# Antibody contacts on a KTSC domain-containing protein

The target, a KTSC domain-containing protein from a Verrucomicrobiota bacterium: MPRQKVTSSDIASIGYDEASGTLEIEFHATGLYRYFSVPRTVYDDLLATPSPGKFFRQNIKGKFAWEKVSSP

The starting antibody Fv: VH: QVQLQQSGPELVRPGASVKISCKASGYTFTNYAMNWVKQRPGQGLEWIGWIAPLNGHTKYNEKFKGKATLTVDKSSSTAFMQLSSLTSEDSAVYFCATSGTYDLEYWGQGTTVTVSS VL: DIVMTQAAFSNPVTLGTSASISCRSSKSVIDNFGINDVYWYLQRPGQSPQLLIYRASNRASGVPDRFSGSGSGTDFALRISRVEAEDVGVYYCGQGHEYPFTFGTGTKLELK

Modelled complex:
């Protein structure tokens, strides 16, 4: 899926596929992850925040099923 | 109010299959993965896997691959787990569980499966 | 797989006193953000598990403040101050650091 680059110390890029509800997050330190069954509003808020890394820790980490796709 | 209502107890013979259900209400079913957990007396809790209801994507604990098959029916907000080739090792209580604010926050009441000859 | 180790029984406690339950993981469960991916559940007799603590130390919604979690890396504890009769049951620790998610075998809390 397409991902857009973001300015963050933790996150390199973010993508979302609305048809599947799949959120992709590329982390600088640990690589590419997929998060499943993620509401569109969570994705929209993640893109809108001035601090994507903080938003991830507070609103995504430990709340959605995930899989590691690749290492950096 | 999130509620997960599971199907009733099952008494089945070795070698058969069983399909148990988990009907969700009180939230948007397609917004969260549905997890399944096995509990045997004295064995604690074992995570079986999850299914993402929107697209049917699954992840299984390797121990349960070939044993458990997870499916959903989006129109009825119901998740299913089929257990195949049943043995006495499959006799257990099976829970469905989903996320709320935190992962594995809401649990169904459990479904007892008893495999006996 | 990450092994979560708990003793099968806590020391029996008197109502109104404190109890502590330990959990040890075979591998560090700290993520790259410094978050410990440890969860605590209570299963009361005849009930499904109830989430008490997430991320090692945060109480889930509606959980009384007499429950607290601590620890980091591989060593974790759940503390129950002012134990009440409704706290009787089996306590499980679990890790969400990597798949498969794994749980301890449970620690039974008993009253004297």
């Amino acid at each position: 899926m397409p991902r857009q680059k973001v300015t963050s110390s933790d996150i390199a890029s973010i993508g979302y596929d609305e048809a599947s509800g799949t959120l992709e997050i590329e982390f600088h330190a640990t690589g590419l992850y997929r998060y499943f069954s993620v509401p569109r509003t969570v994705y929209d808020d993640l893109l809108a925040t001035p601090s994507p890394g903080k938003f991830f820790r507070q609103n995504i980490k430990g709340k959605f099923a995930w899989e590691k796709v690749s290492s950096p | 109010q999130v509620q997960l209502q599971q199907s009733g107890p099952e008494l089945v013979r070795p070698g058969a299959s069983v399909k148990i259900s988990c009907k969700a209400s009180g939230y948007t079913f397609t917004n969260y993965a549905m997890n399944w957990v096995k509990q045997r007396p004295g064995q604690g809790l074992e995570w079986i896997g999850w299914i993402a209801p929107l697209n049917g994507h699954t992840k299984y604990n390797e121990k349960f691959k070939g044993k458990a098959t997870l499916t959903v029916d989006k129109s009825s907000s119901t998740a299913f787990m089929q257990l195949s080739s049943l043995t006495s090792e499959d006799s257990a209580v099976y829970f469905c569980a989903t996320s709320g604010t935190y992962d594995l926050e809401y649990w169904g009441q459990g479904t007892t499966v008893t495999v006996s000859s | 797989d990450i092994v979560m180790t708990q003793a099968a029984f806590s020391n029996p406690v008197t109502l109104g006193t404190s109890a502590s339950i330990s959990c040890r993981s075979s591998k560090s469960v700290i993520d790259n953000f410094g978050i410990n991916d440890v969860y605590w559940y209570l299963q009361r007799p005849g009930q499904s598990p109830q989430l008490l603590i997430y991320r090692a130390s945060n109480r889930a919604s509606g959980v009384p403040d007499r429950f607290s979690g601590s620890g980091s890396g591989t060593d974790f504890a759940l503390r129950i101050s002012r134990v009440e009769a409704e706290d009787v049951g089996v306590y499980y620790c679990g890790q969400g650091h990597e798949y498969p998610f794994t749980f301890g075998t449970g620690t039974k809390l008993e009253l004297k």

Antibody residues are marked HC (heavy chain) or LC (light chain) and numbered sequentially along each chain; residues without a prefix belong to the target. The site centres on the K61–A65 loop and the strand continuing through W66. The HC also reaches A19, S20, F36 and P39, while the LC meets the helix bearing F56 and R57.

All structures and outcomes here are computed, and none has been tested by experiment. Each round alters the parent sequence, the best design up to that point, and is compared with it.

## CDR-L3 and the heavy-chain periphery

Round 1 combines LC E98H with LC Y99L, and computed binding goes down sharply. In the parent, LC Y99 packs against W66 and hydrogen-bonds to its backbone, while LC E98 only grazes it. Leucine has neither ring nor hydroxyl, and the variant has no reliably modelled pose.

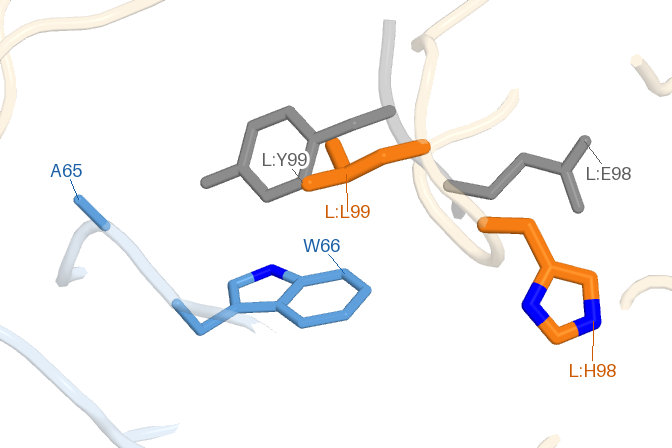
LC Y99L and LC E98H beside A65 and W66, with old side chains gray, new ones orange and target residues blue. These views use one predicted model apiece and draw its polar contacts as dashes; the discussion ignores those that don't recur across predictions.

Round 2 pairs HC N31S with LC Y99F; computed binding again falls steeply, leaving the pose uncertain. Phenylalanine keeps the ring, so the missing hydroxyl may matter, although shortening HC N31, which rests on P39, could also contribute.

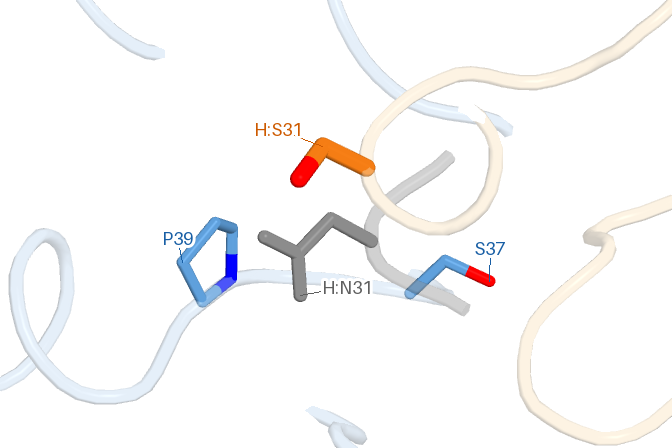
HC N31S near S37 and P39.

In round 3, HC L54W and LC Y99G send computed binding far down, with no dependable pose. Tryptophan adds bulk where leucine lay against A19 and S20, and glycine removes the side chain facing W66. Loss of LC Y99 is the common thread so far.

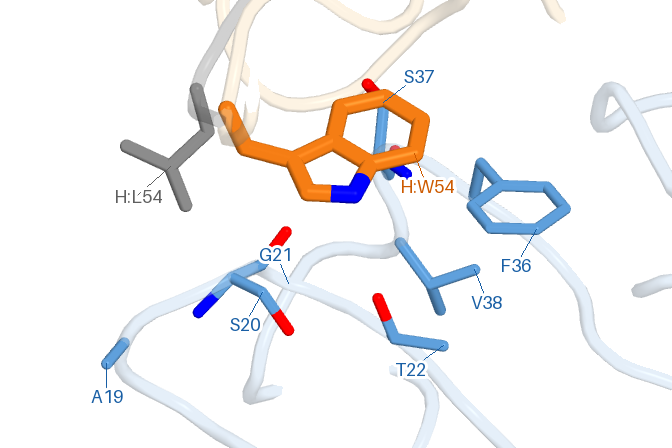
HC L54W laid onto the parent's pose, near A19–T22 and F36–V38.

## The central loop and its flanks

Round 4, HC T101I, leaves computed binding about level. Threonine only brushes K63, and isoleucine does no more against G62 and K63, so the added hydrophobic surface seems to go unused.

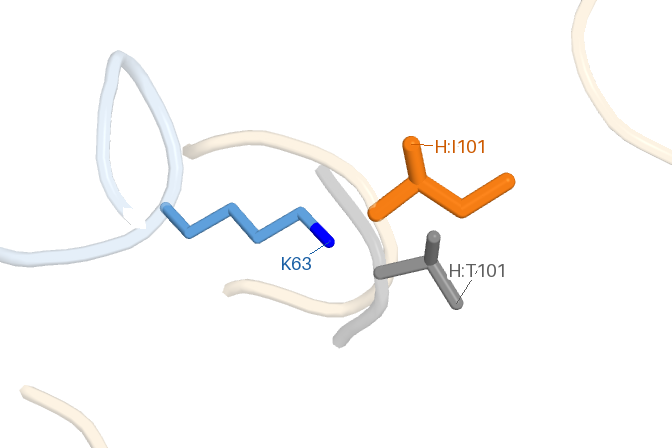
HC T101I beside K63.

With HC L54Q in round 5, computed binding holds steady. Glutamine stays against S20 and trades packing on A19 for a hydrogen bond to its backbone, while HC H57 gains a bond to E67. Polar and nonpolar contacts may be an even exchange here.

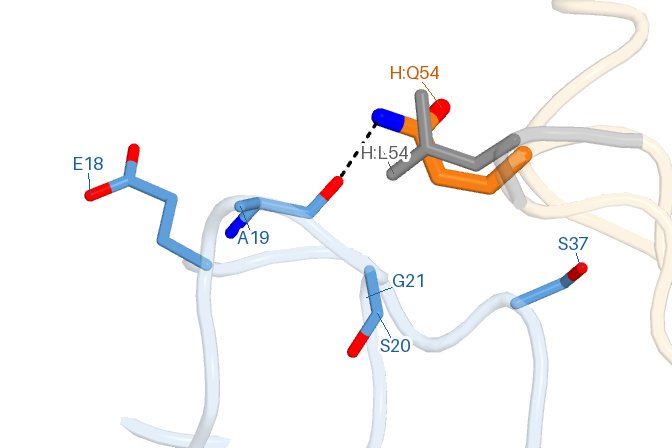
HC L54Q with E18–G21 and S37.

Round 6 makes LC F33L, and computed binding goes down. Phenylalanine nestles among D10, F27, F56 and R57; leucine no longer reaches F27, suggesting that this partly aromatic patch needs the full ring. A new bond from LC N32 to T30 does not compensate, and packing on A19 and K61 also thins.

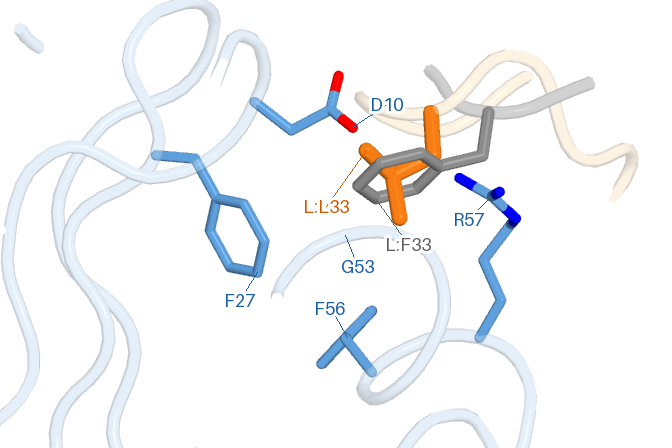
LC F33L among D10, F27, G53, F56 and R57.

Round 7 joins HC L54S to LC Y99L, bringing a large drop in computed binding. No trustworthy pose emerges. Serine offers A19 and S20 less surface, but the likelier cause is again the missing tyrosine at W66, although it is never replaced alone.

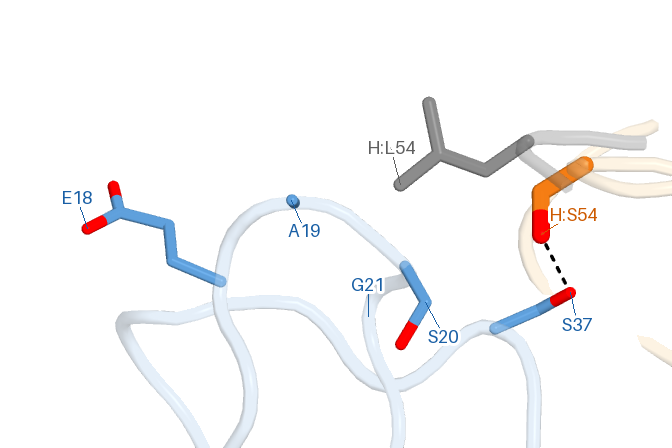
HC L54S with E18–G21 and S37.

For HC N31D with HC D103R, in round 8, computed binding is essentially unchanged. The former position still rests on P39, the latter keeps its packing and main-chain hydrogen bond with G62, and HC Y32 gains contact with K63. Even a charge reversal is tolerated, plausibly because the bond to G62 needs no particular side chain.

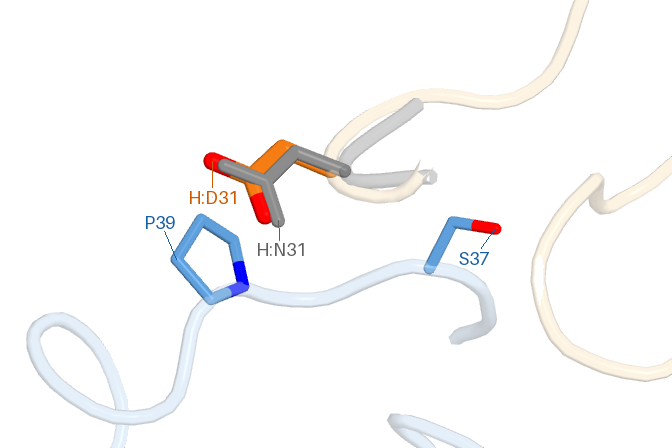
HC N31D near S37 and P39.

Round 9 introduces HC S99D alone, and computed binding plunges. Serine hydrogen-bonds to the backbone of K63; with aspartate, the complex cannot be modelled reliably. A larger, charged group probably fits poorly so close to the main chain, despite the lysine's positive charge.

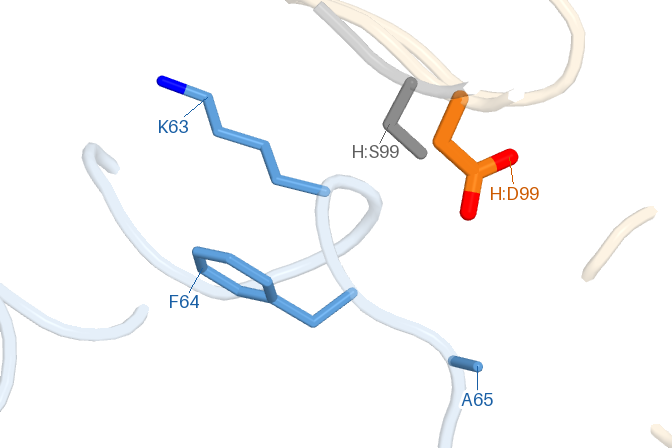
HC S99D beside K63, F64 and A65.

## CDR-H3, CDR-H2 and neighbouring light-chain loops

In round 10, HC T101Q and HC D103P raise computed binding, and both enter the parent sequence. Glutamine remains marginal to K63. Proline still lies against G62 but loses the main-chain hydrogen bond. HC S99 now packs against K63 and HC H57 bonds to E67, while HC L54 leaves A19. Proline may stiffen the loop favorably, but the two changes cannot be separated.

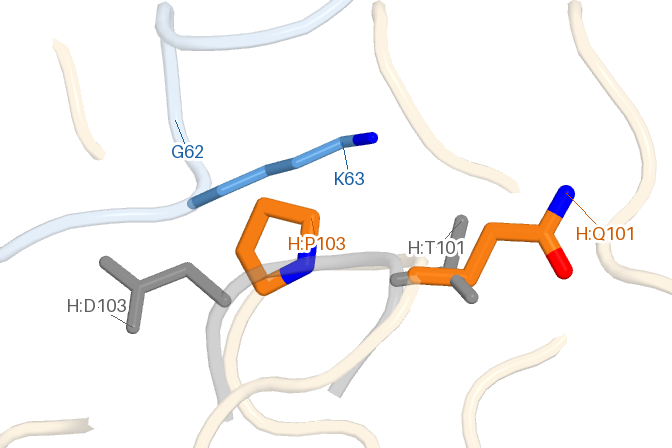
HC D103P and HC T101Q beside G62 and K63.

Round 11 tries HC L54Y. Computed binding goes up, and the change is carried forward. Leucine touched only S20, whereas tyrosine lies across S20, G21 and S37 and hydrogen-bonds to the backbone of E18; its own backbone bonds to S37. A broad ring with a polar tip appears to supply both packing and bonding over a wider reach than leucine or glutamine.

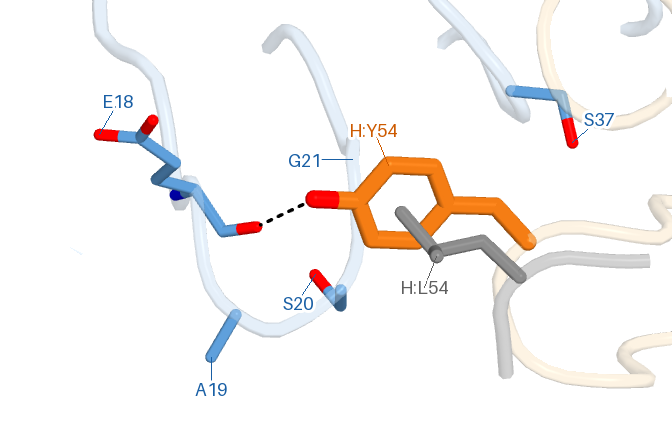
HC L54Y with E18–G21 and S37.

HC Q101H and LC N32L, in round 12, lower computed binding. In the current parent, the backbone of HC Q101 bonds to K63, and histidine keeps only a glancing contact. Leucine still meets T30 but lacks asparagine's polar amide. Either loss could be responsible.

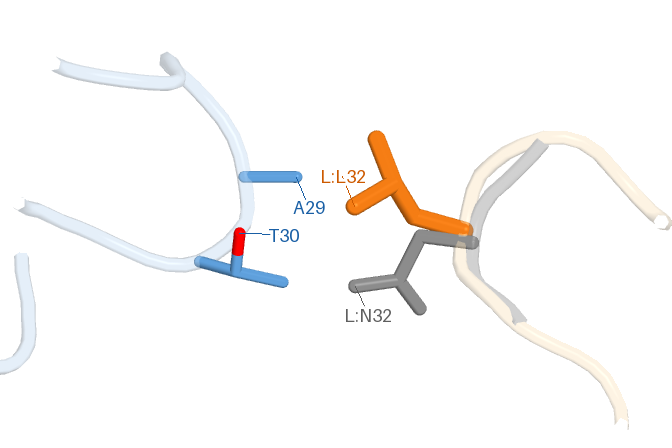
LC N32L beside A29 and T30.

Round 13 combines HC Y54L with HC G100L, and computed binding declines. The reversion gives up E18, G21 and S37, consistent with round 11. HC L100 is as peripheral to K63 as glycine was, and packing by HC S99 on K63 and HC H57 on E67 disappears.

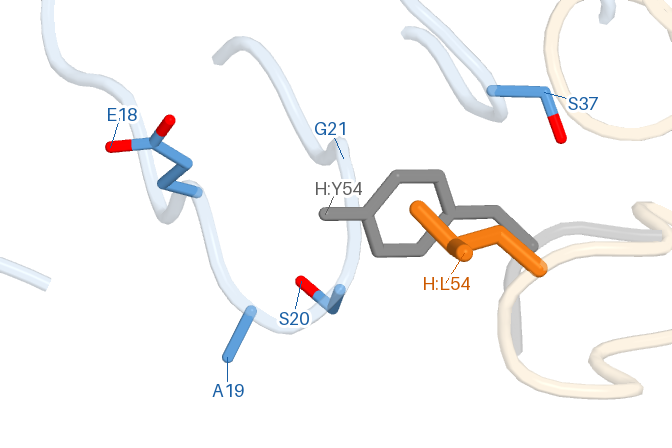
HC Y54L with E18–G21 and S37.

Under HC P103D and LC H97Y, round 14 sees computed binding go down heavily. Aspartate restores the main-chain bond to G62, and tyrosine, like histidine, hardly reaches W66. These contacts do not explain the size of the fall.

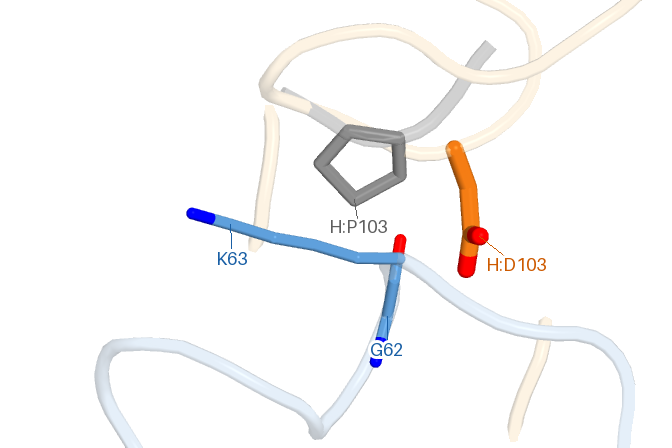
HC P103D beside G62 and K63.

Round 15 pairs HC S99D with HC P103I; computed binding collapses, and no pose is credible. Serine's bond and packing at K63 are again at stake. Since aspartate alone did similar damage in round 9, little can be concluded about isoleucine next to G62.

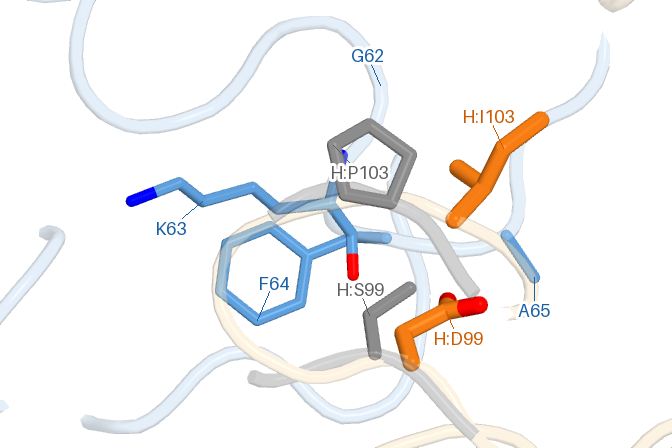
HC S99D and HC P103I along G62–A65.

LC F33P, in round 16, drives computed binding far down. Proline keeps D10 and R57 but loses both F27 and F56, and LC I35 slips off K61. Together with round 6, this suggests that the penalty grows as aromatic packing is removed, though proline may also distort the loop.

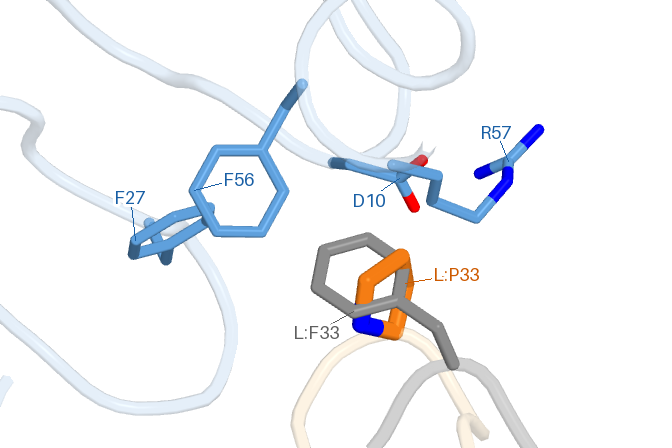
LC F33P among D10, F27, F56 and R57.

Round 17 brings HC Y32D and HC P53S, with no appreciable shift in computed binding. Packing by HC Y32 on F64 is lost. Both new residues bond to S37 through their backbones, where the proline had scarcely touched it, while HC T30 loses its own such bond. Gains and losses apparently cancel.

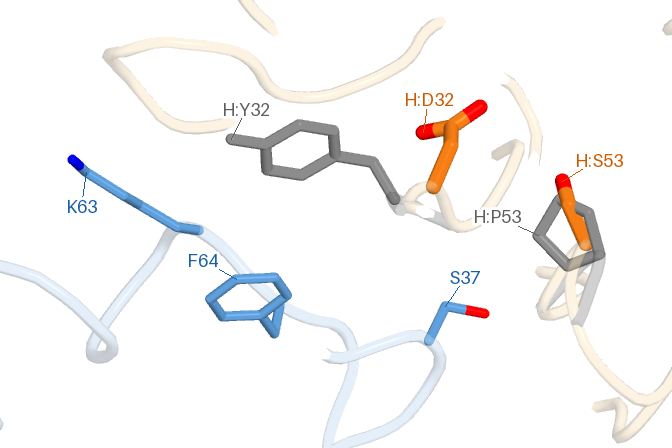
HC Y32D and HC P53S with S37, K63 and F64.

In round 18, HC N55A and LC G96F lift computed binding, and both are kept. Alanine retains the contact with S20, and phenylalanine, like glycine, only skims W66. HC A52 now packs against F36, while HC T30 loses its bond to S37 and HC H57 releases E67. CDR-H2 may be settling differently, but the contacts neither clearly explain the gain nor assign it to one change.

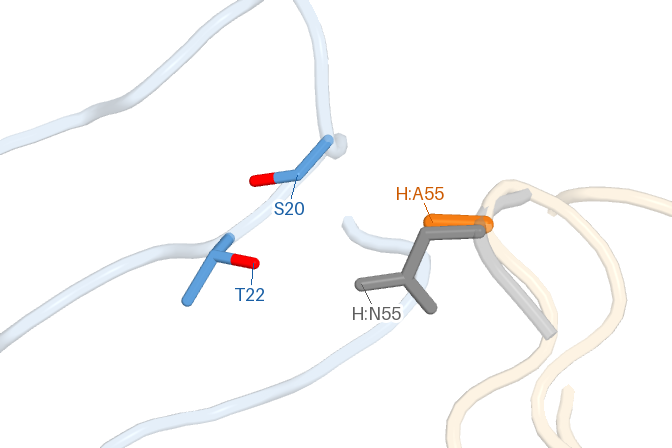
HC N55A beside S20 and T22.

## The resulting interface

The best design carries HC L54Y, N55A, T101Q and D103P, together with LC G96F. Its computed binding is far above that of the start, and its interface is predicted with confidence.

Final sequence: VH: QVQLQQSGPELVRPGASVKISCKASGYTFTNYAMNWVKQRPGQGLEWIGWIAPYAGHTKYNEKFKGKATLTVDKSSSTAFMQLSSLTSEDSAVYFCATSGQYPLEYWGQGTTVTVSS VL: DIVMTQAAFSNPVTLGTSASISCRSSKSVIDNFGINDVYWYLQRPGQSPQLLIYRASNRASGVPDRFSGSGSGTDFALRISRVEAEDVGVYYCGQFHEYPFTFGTGTKLELK

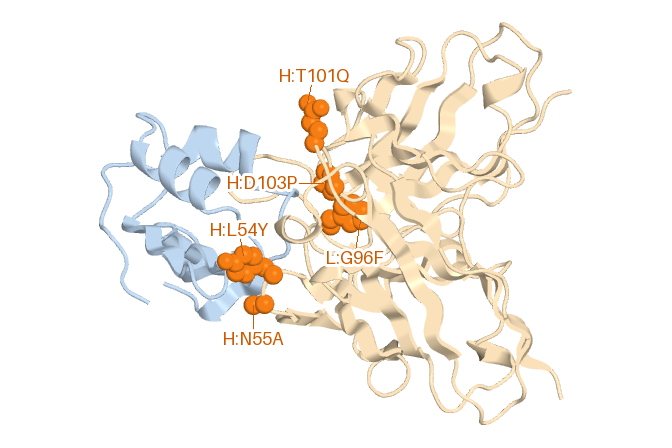
The final complex, with the target pale blue, the antibody pale orange and side chains that differ from the start as orange spheres.

## What the target favors

The predictions favor aromatic side chains spread across the site: phenylalanine at LC 33 against F27 and F56, tyrosine at HC 54 spanning E18–G21 and S37, and, on less direct evidence, tyrosine at LC 99 against W66. Both tyrosines bond to the target's backbone. In the centre, they favor a small, neutral serine at HC 99 beside K63. The salt bridges from LC D31 and LC D37 to K61, and the packing of HC W50 on F36 and A65, persist but are never tested.

HC Q101 with HC P103, and HC A55 with LC F96, are supported only as pairs, while HC 31 and HC 32 appear more permissive. The predictions argue against aspartate at HC 99, smaller nonaromatic residues at LC 33 and replacement of LC Y99, and they counsel caution over combining HC P103D with LC H97Y.